The target is a pentapeptide repeat-containing protein from Cyanobacteriota.

Target sequence: MRRVRDIDLLTAYLKGDRQFRETDLSHADFFAADLRDIDFTGSDLTNAYLPYANLSQSCLSGSQLFGAELDNAKLYQTDLSGADLRGVNLARASLRGANLHGANLQGANLQGADLYDADLTQTNLQHANLSRANFAFAQLMGADVRGSNFFRARNLDLRGAMLDSMTIRPDGYRADHY

Starting minibinder: MSKELRFEIKMRMWKLAQTAETDEEYMEKVLALLKEKGVTDPEEAKKLITIAILMRAQAKKRKQ

Every structure and outcome here is a model's prediction, plausible but untested by experiment.

Problem: Binder A57, in helix 3, rests against target L14. Is predicted binding gained or reduced with A to F at position 57?

Solution: Greatly reduced, and the mutant has no reliable placement on the target. The ring probably needs more room than this site offers. The starting sequence remains the working design.

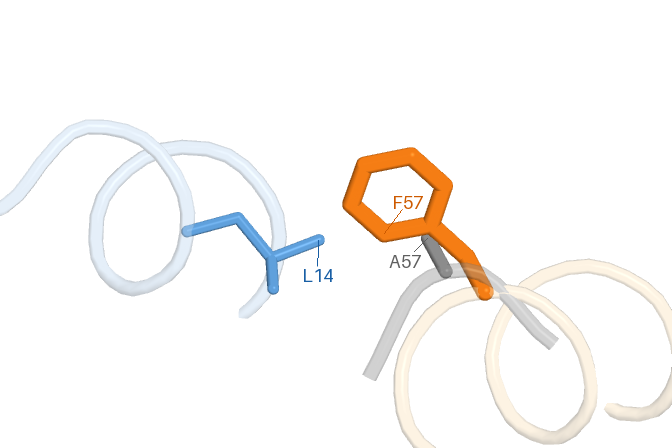
A to F at binder position 57 beside target L14, with the old side chain gray, the new one orange and target residues blue. Dashes in these pictures mark polar contacts in a single prediction; only those that persist from model to model count as bonds in the text.

Problem: Binder K10, in helix 1, forms a salt bridge with target D29 and touches F31; binder Y26, in helix 2, has no lasting target contact. Give me a call on K to L at position 10 with Y to V at position 26: keep, cut, or indifferent?

Solution: Keep; predicted binding improves, and this becomes the working design. Binder L10 lies against target F31 and Y49, while V26 stays clear. Binder R6 takes over the bridge to target D29, and binder K47 pairs with target D6, although binder W14 and M55 lose aromatic contacts. Leucine plausibly suits the aromatic patch, but neither substitution is tested alone.

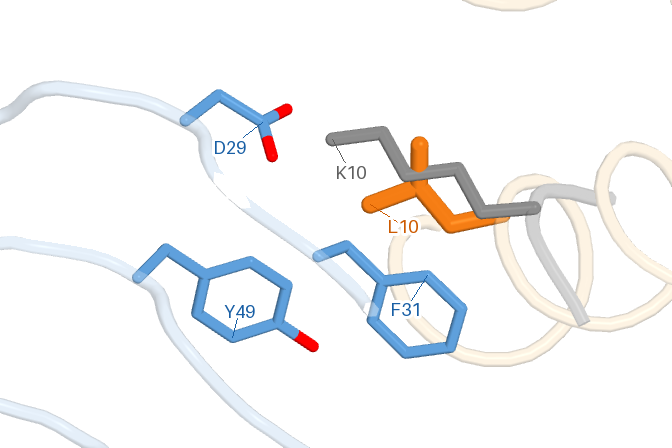
K to L at position 10, with target D29, F31 and Y49.

Problem: Binder R6 pairs with target D29, and binder A57 meets target L14. Statement: R to Q at position 6 with A to I at position 57 would impair recognition of the target. True?

Solution: True, predicted recognition is severely impaired, with no dependable bound arrangement. Lost charge, renewed crowding at 57, or both could be responsible. We drop the pair.

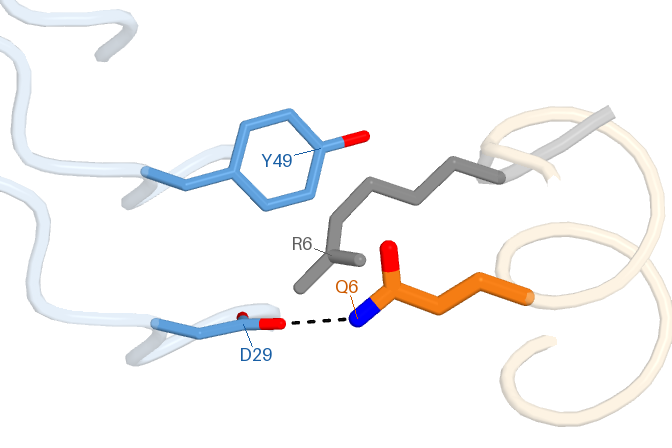
R to Q at position 6, with target D29 and Y49.

Problem: Binder R6 bridges to target D29, and binder L10 touches target F31 and Y49. Does R to N at position 6 with L to M at position 10 bind worse than the working design?

Solution: Yes, far worse in the model, so it is discarded. Binder M10 keeps leucine's partners, but N6 forms no bridge and only grazes target Y49. The missing charge is the likelier cause, though it is not isolated.

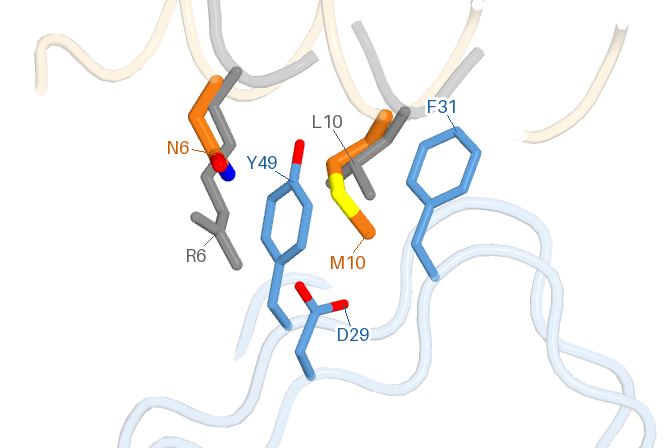
R to N at position 6 and L to M at position 10, with target D29, F31 and Y49.

Problem: Binder W14 sits against target A32, and binder K47 pairs with target D6. What does W to Y at position 14 with K to M at position 47 do to the strength of the complex?

Solution: It sharply weakens the predicted complex, leaving its geometry uncertain. A smaller ring may cover target A32 poorly, and methionine offers D6 no polar partner. Both are set aside.

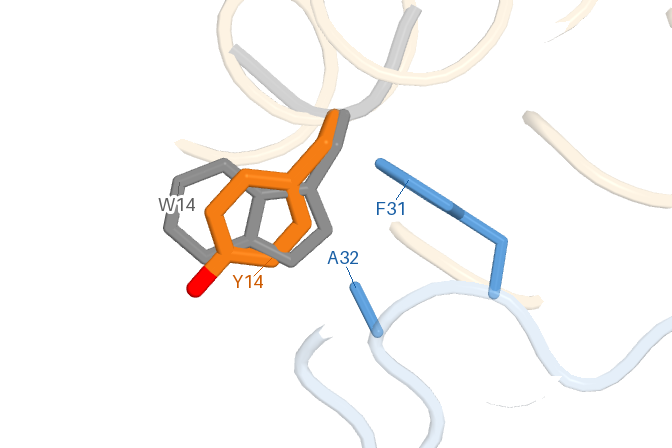
W to Y at position 14, laid onto the earlier design's pose, with target F31 and A32.

Problem: Binder I51 touches target D29, and binder K61 hydrogen-bonds to the backbone of target L14. Is binding gained or reduced with I to M at position 51 and K to A at position 61?

Solution: Gained, by prediction, giving a new working design. Binder M51 still touches target D29, while A61 merely brushes target L14. The hydrogen bond appears dispensable, but these contacts do not explain the gain.

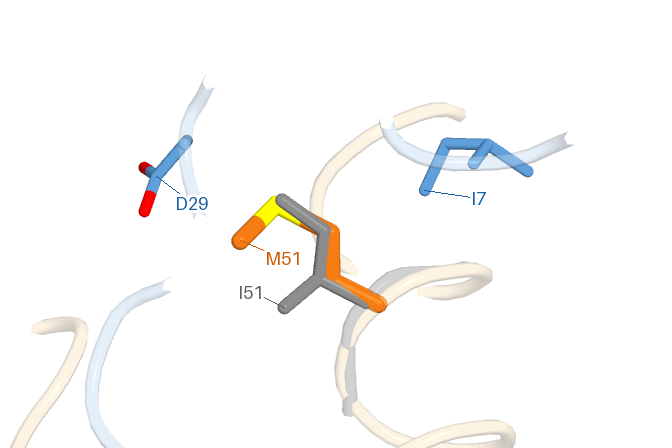
I to M at position 51, with target I7 and D29.

Problem: Binder L54 nestles against target I7 and L10. Your call on L to Y at position 54: keep, cut, or indifferent?

Solution: Cut; computed binding worsens greatly. Tyrosine touches target I7, T11 and L14 and hydrogen-bonds to T11, but leaves target L10. Binder M55 regains target F31, while binder K47 and A57 lose their partners. The ring may shift helix 3 out of its fit.

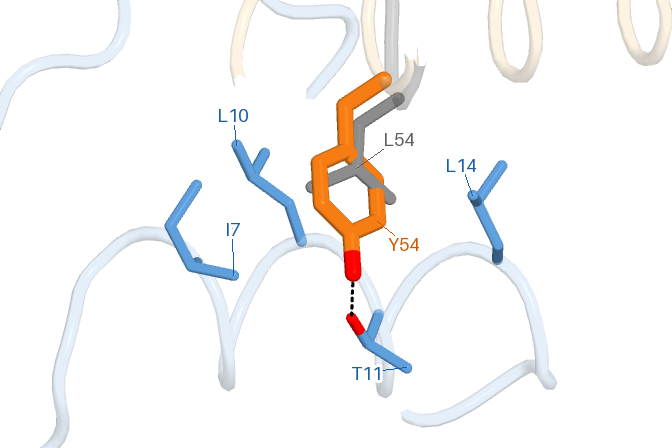
L to Y at position 54, with target I7, L10, T11 and L14.

Problem: Binder F7 lies against target F31 and Y52. Binder Q58 touches target L14 and D34, hydrogen-bonding to the latter's backbone. Statement: F to V at position 7 with Q to A at position 58 would impair recognition. True?

Solution: True, expected recognition suffers badly, and the model cannot settle on a placement. Shortening both side chains presumably sacrifices aromatic packing and the hydrogen bond together. Neither is kept.

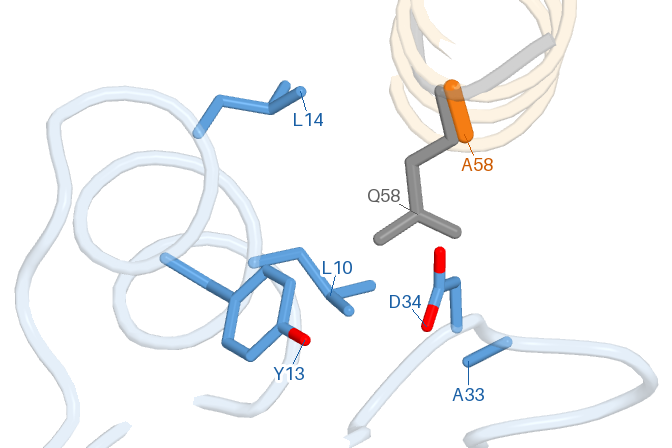
Q to A at position 58, laid onto the earlier design's pose, with target L10, Y13, L14, A33 and D34.

Problem: Binder F7 meets target F31 and Y52, and binder L54 meets target I7 and L10. Is the mutant with F to I at position 7 and L to H at position 54 a worse binder than the working design?

Solution: Yes, it is predicted to be much worse, with no trustworthy docking. Removing an aromatic ring could hurt, as could placing polar histidine against hydrocarbon side chains. The working design stands.

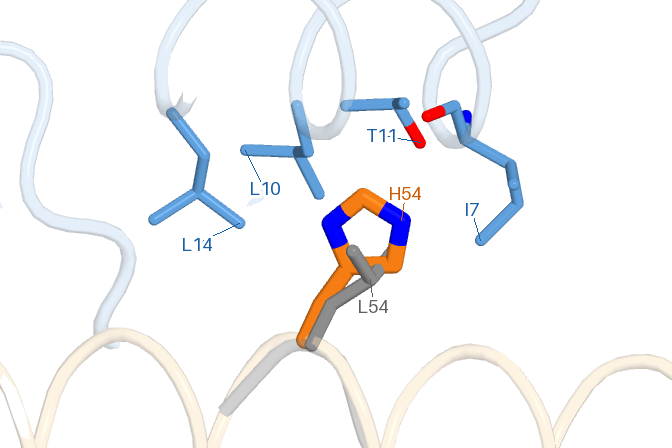
L to H at position 54, laid onto the earlier design's pose, with target I7, L10, T11 and L14.

Problem: Binder Q58 touches target L14 and hydrogen-bonds to the backbone of D34. What does Q to F at position 58 do to the strength of the complex?

Solution: It weakens the modelled complex greatly, so glutamine stays. Phenylalanine reaches target L10, Y13, L14 and D34 but cannot make the hydrogen bond. Broader packing apparently fails to replace that polar anchor.

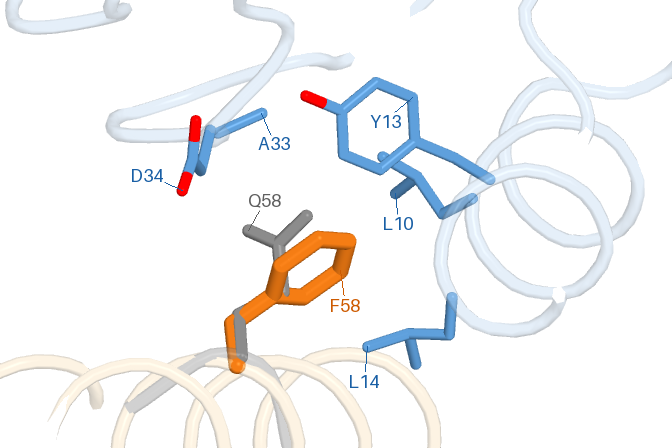
Q to F at position 58, with target L10, Y13, L14, A33 and D34.

Problem: Binder R6 forms a salt bridge with target D29. Is binding gained or reduced with R to K at position 6?

Solution: Neither; predicted binding is about unchanged, and arginine stays. Lysine preserves the bridge and leans on target Y49. Alongside the glutamine and asparagine mutants, this suggests that positive charge is what matters here.

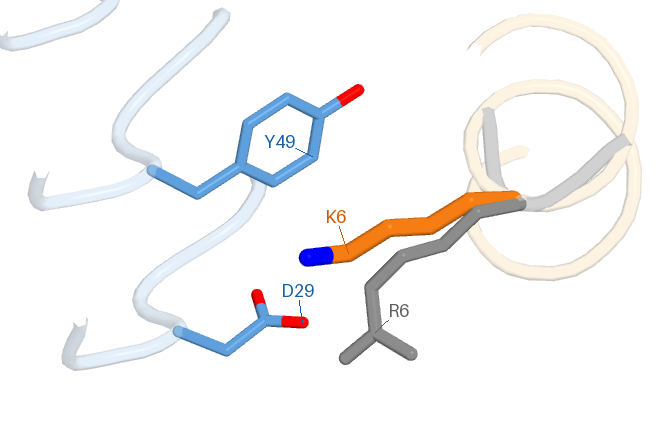
R to K at position 6, with target D29 and Y49.

Problem: Binder R62 now only skims target D34 and R36. Make the call on R to S at position 62: keep, cut, or indifferent?

Solution: Indifferent; computed binding is essentially flat, and the working design is unaltered. Serine makes no lasting contact, but arginine probably contributes little at this edge.

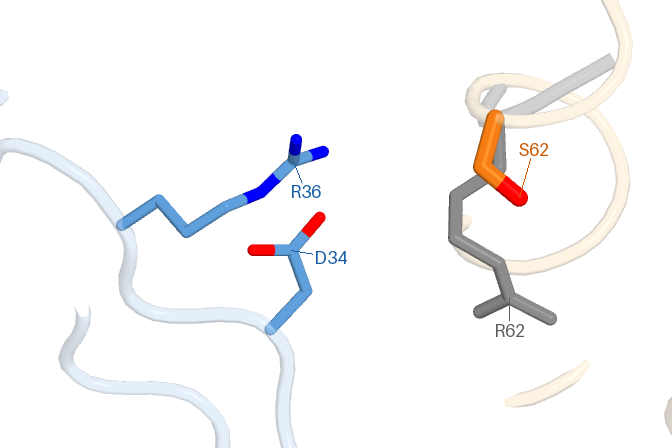
R to S at position 62, with target D34 and R36.

Problem: Binder L10 touches target F31 and Y49, and binder L54 touches target I7 and L10. Statement: L to Y at position 10 with L to T at position 54 would impair recognition. True?

Solution: True, predicted recognition falls steeply, so both leucines stay. Binder Y10 keeps its neighbours and hydrogen-bonds to target D29, but binder R6 loses its bridge there. Binder T54 retains only target L10, and binder K47 and A57 lose their partners. Competition for D29 and a less well filled hydrophobic patch may both contribute.

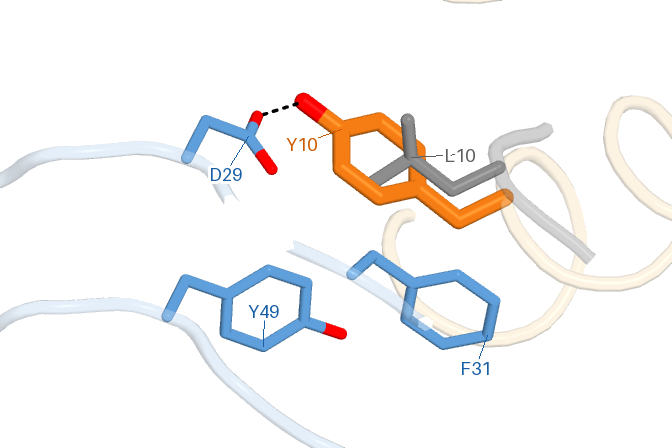
L to Y at position 10, with target D29, F31 and Y49.

Problem: Binder K47 bridges to target D6 and touches I7. Does K to Y at position 47 bind worse than the working design?

Solution: No, it is predicted to bind better and becomes the working design. Tyrosine hydrogen-bonds to target D6 and lies against D6 and I7. Binder M51 moves from target D29 to L10, binder L54 adds target T11, and binder R6 adds target Y49. The ring probably improves packing while its hydroxyl supplies the polar partner that methionine lacks.

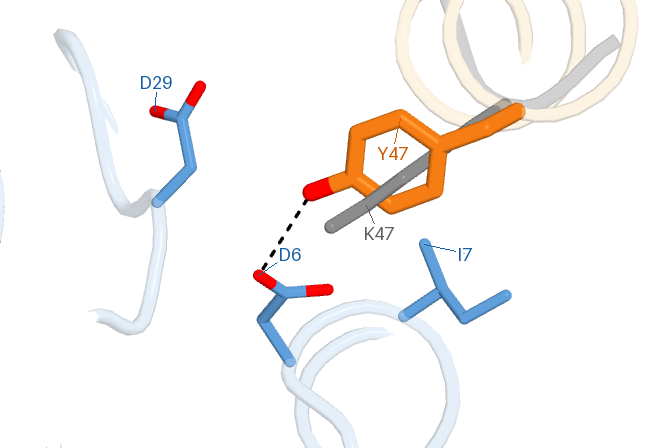
K to Y at position 47, with target D6, I7 and D29.

Problem: Binder M51 touches target L10, and binder L54 touches target I7, L10 and T11. What does M to R at position 51 with L to F at position 54 do to the strength of the complex?

Solution: It weakens it substantially in the prediction, and we reject the pair. Binder R51 touches target I7 and L10, bridges to D29 and hydrogen-bonds to the F31 backbone. Yet binder F54 trades target L10 for L14, and binder Q58 loses target L14. The ring may misfit as tyrosine seems to, though arginine could share the blame.

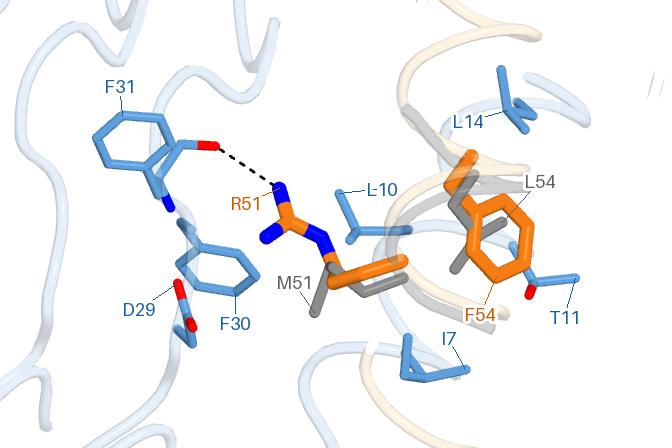
M to R at position 51 and L to F at position 54, with target I7, L10, T11, L14, D29, F30 and F31.

The best design, predicted to bind far better than the start and with a confidently modelled interface, carries L10, V26, Y47, M51 and A61: MSKELRFEILMRMWKLAQTAETDEEVMEKVLALLKEKGVTDPEEAKYLITMAILMRAQAKARKQ

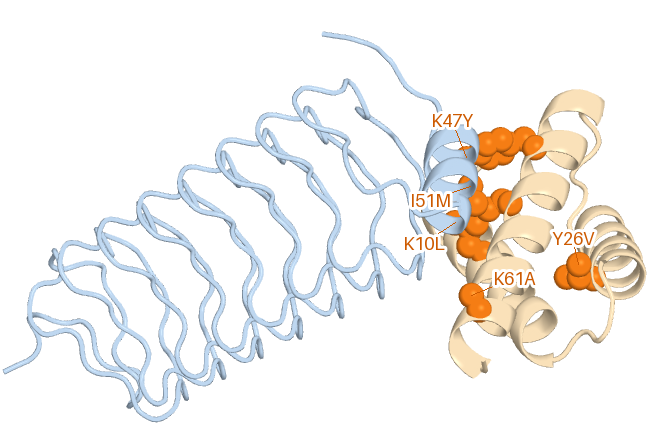
The final complex, with the target pale blue, the binder pale orange and side chains that differ from the start as orange spheres.

What does this target want? On binder helix 1, the predictions favor a positive charge at 6 for target D29, and hydrophobic F7, L10, M11 and W14 over the loop surface of target F31, A32, Y49 and Y52. Support for individual residues in that cluster is indirect, since M11 is never varied and the others change only in pairs.

On helix 3, they favor tyrosine at 47 for target D6 and I7, with T50, M51, L54 and a small A57 along the target's helical I7, L10, T11 and L14. Glutamine at 58 secures the backbone of target D34, while 61 and 62 seem to need no charge.

The predictions argue against bulk at 57, replacing leucine at 54, and giving up either the charge at 6 or the hydrogen bond at 58. New contacts are no guarantee of better predicted binding when they displace existing ones.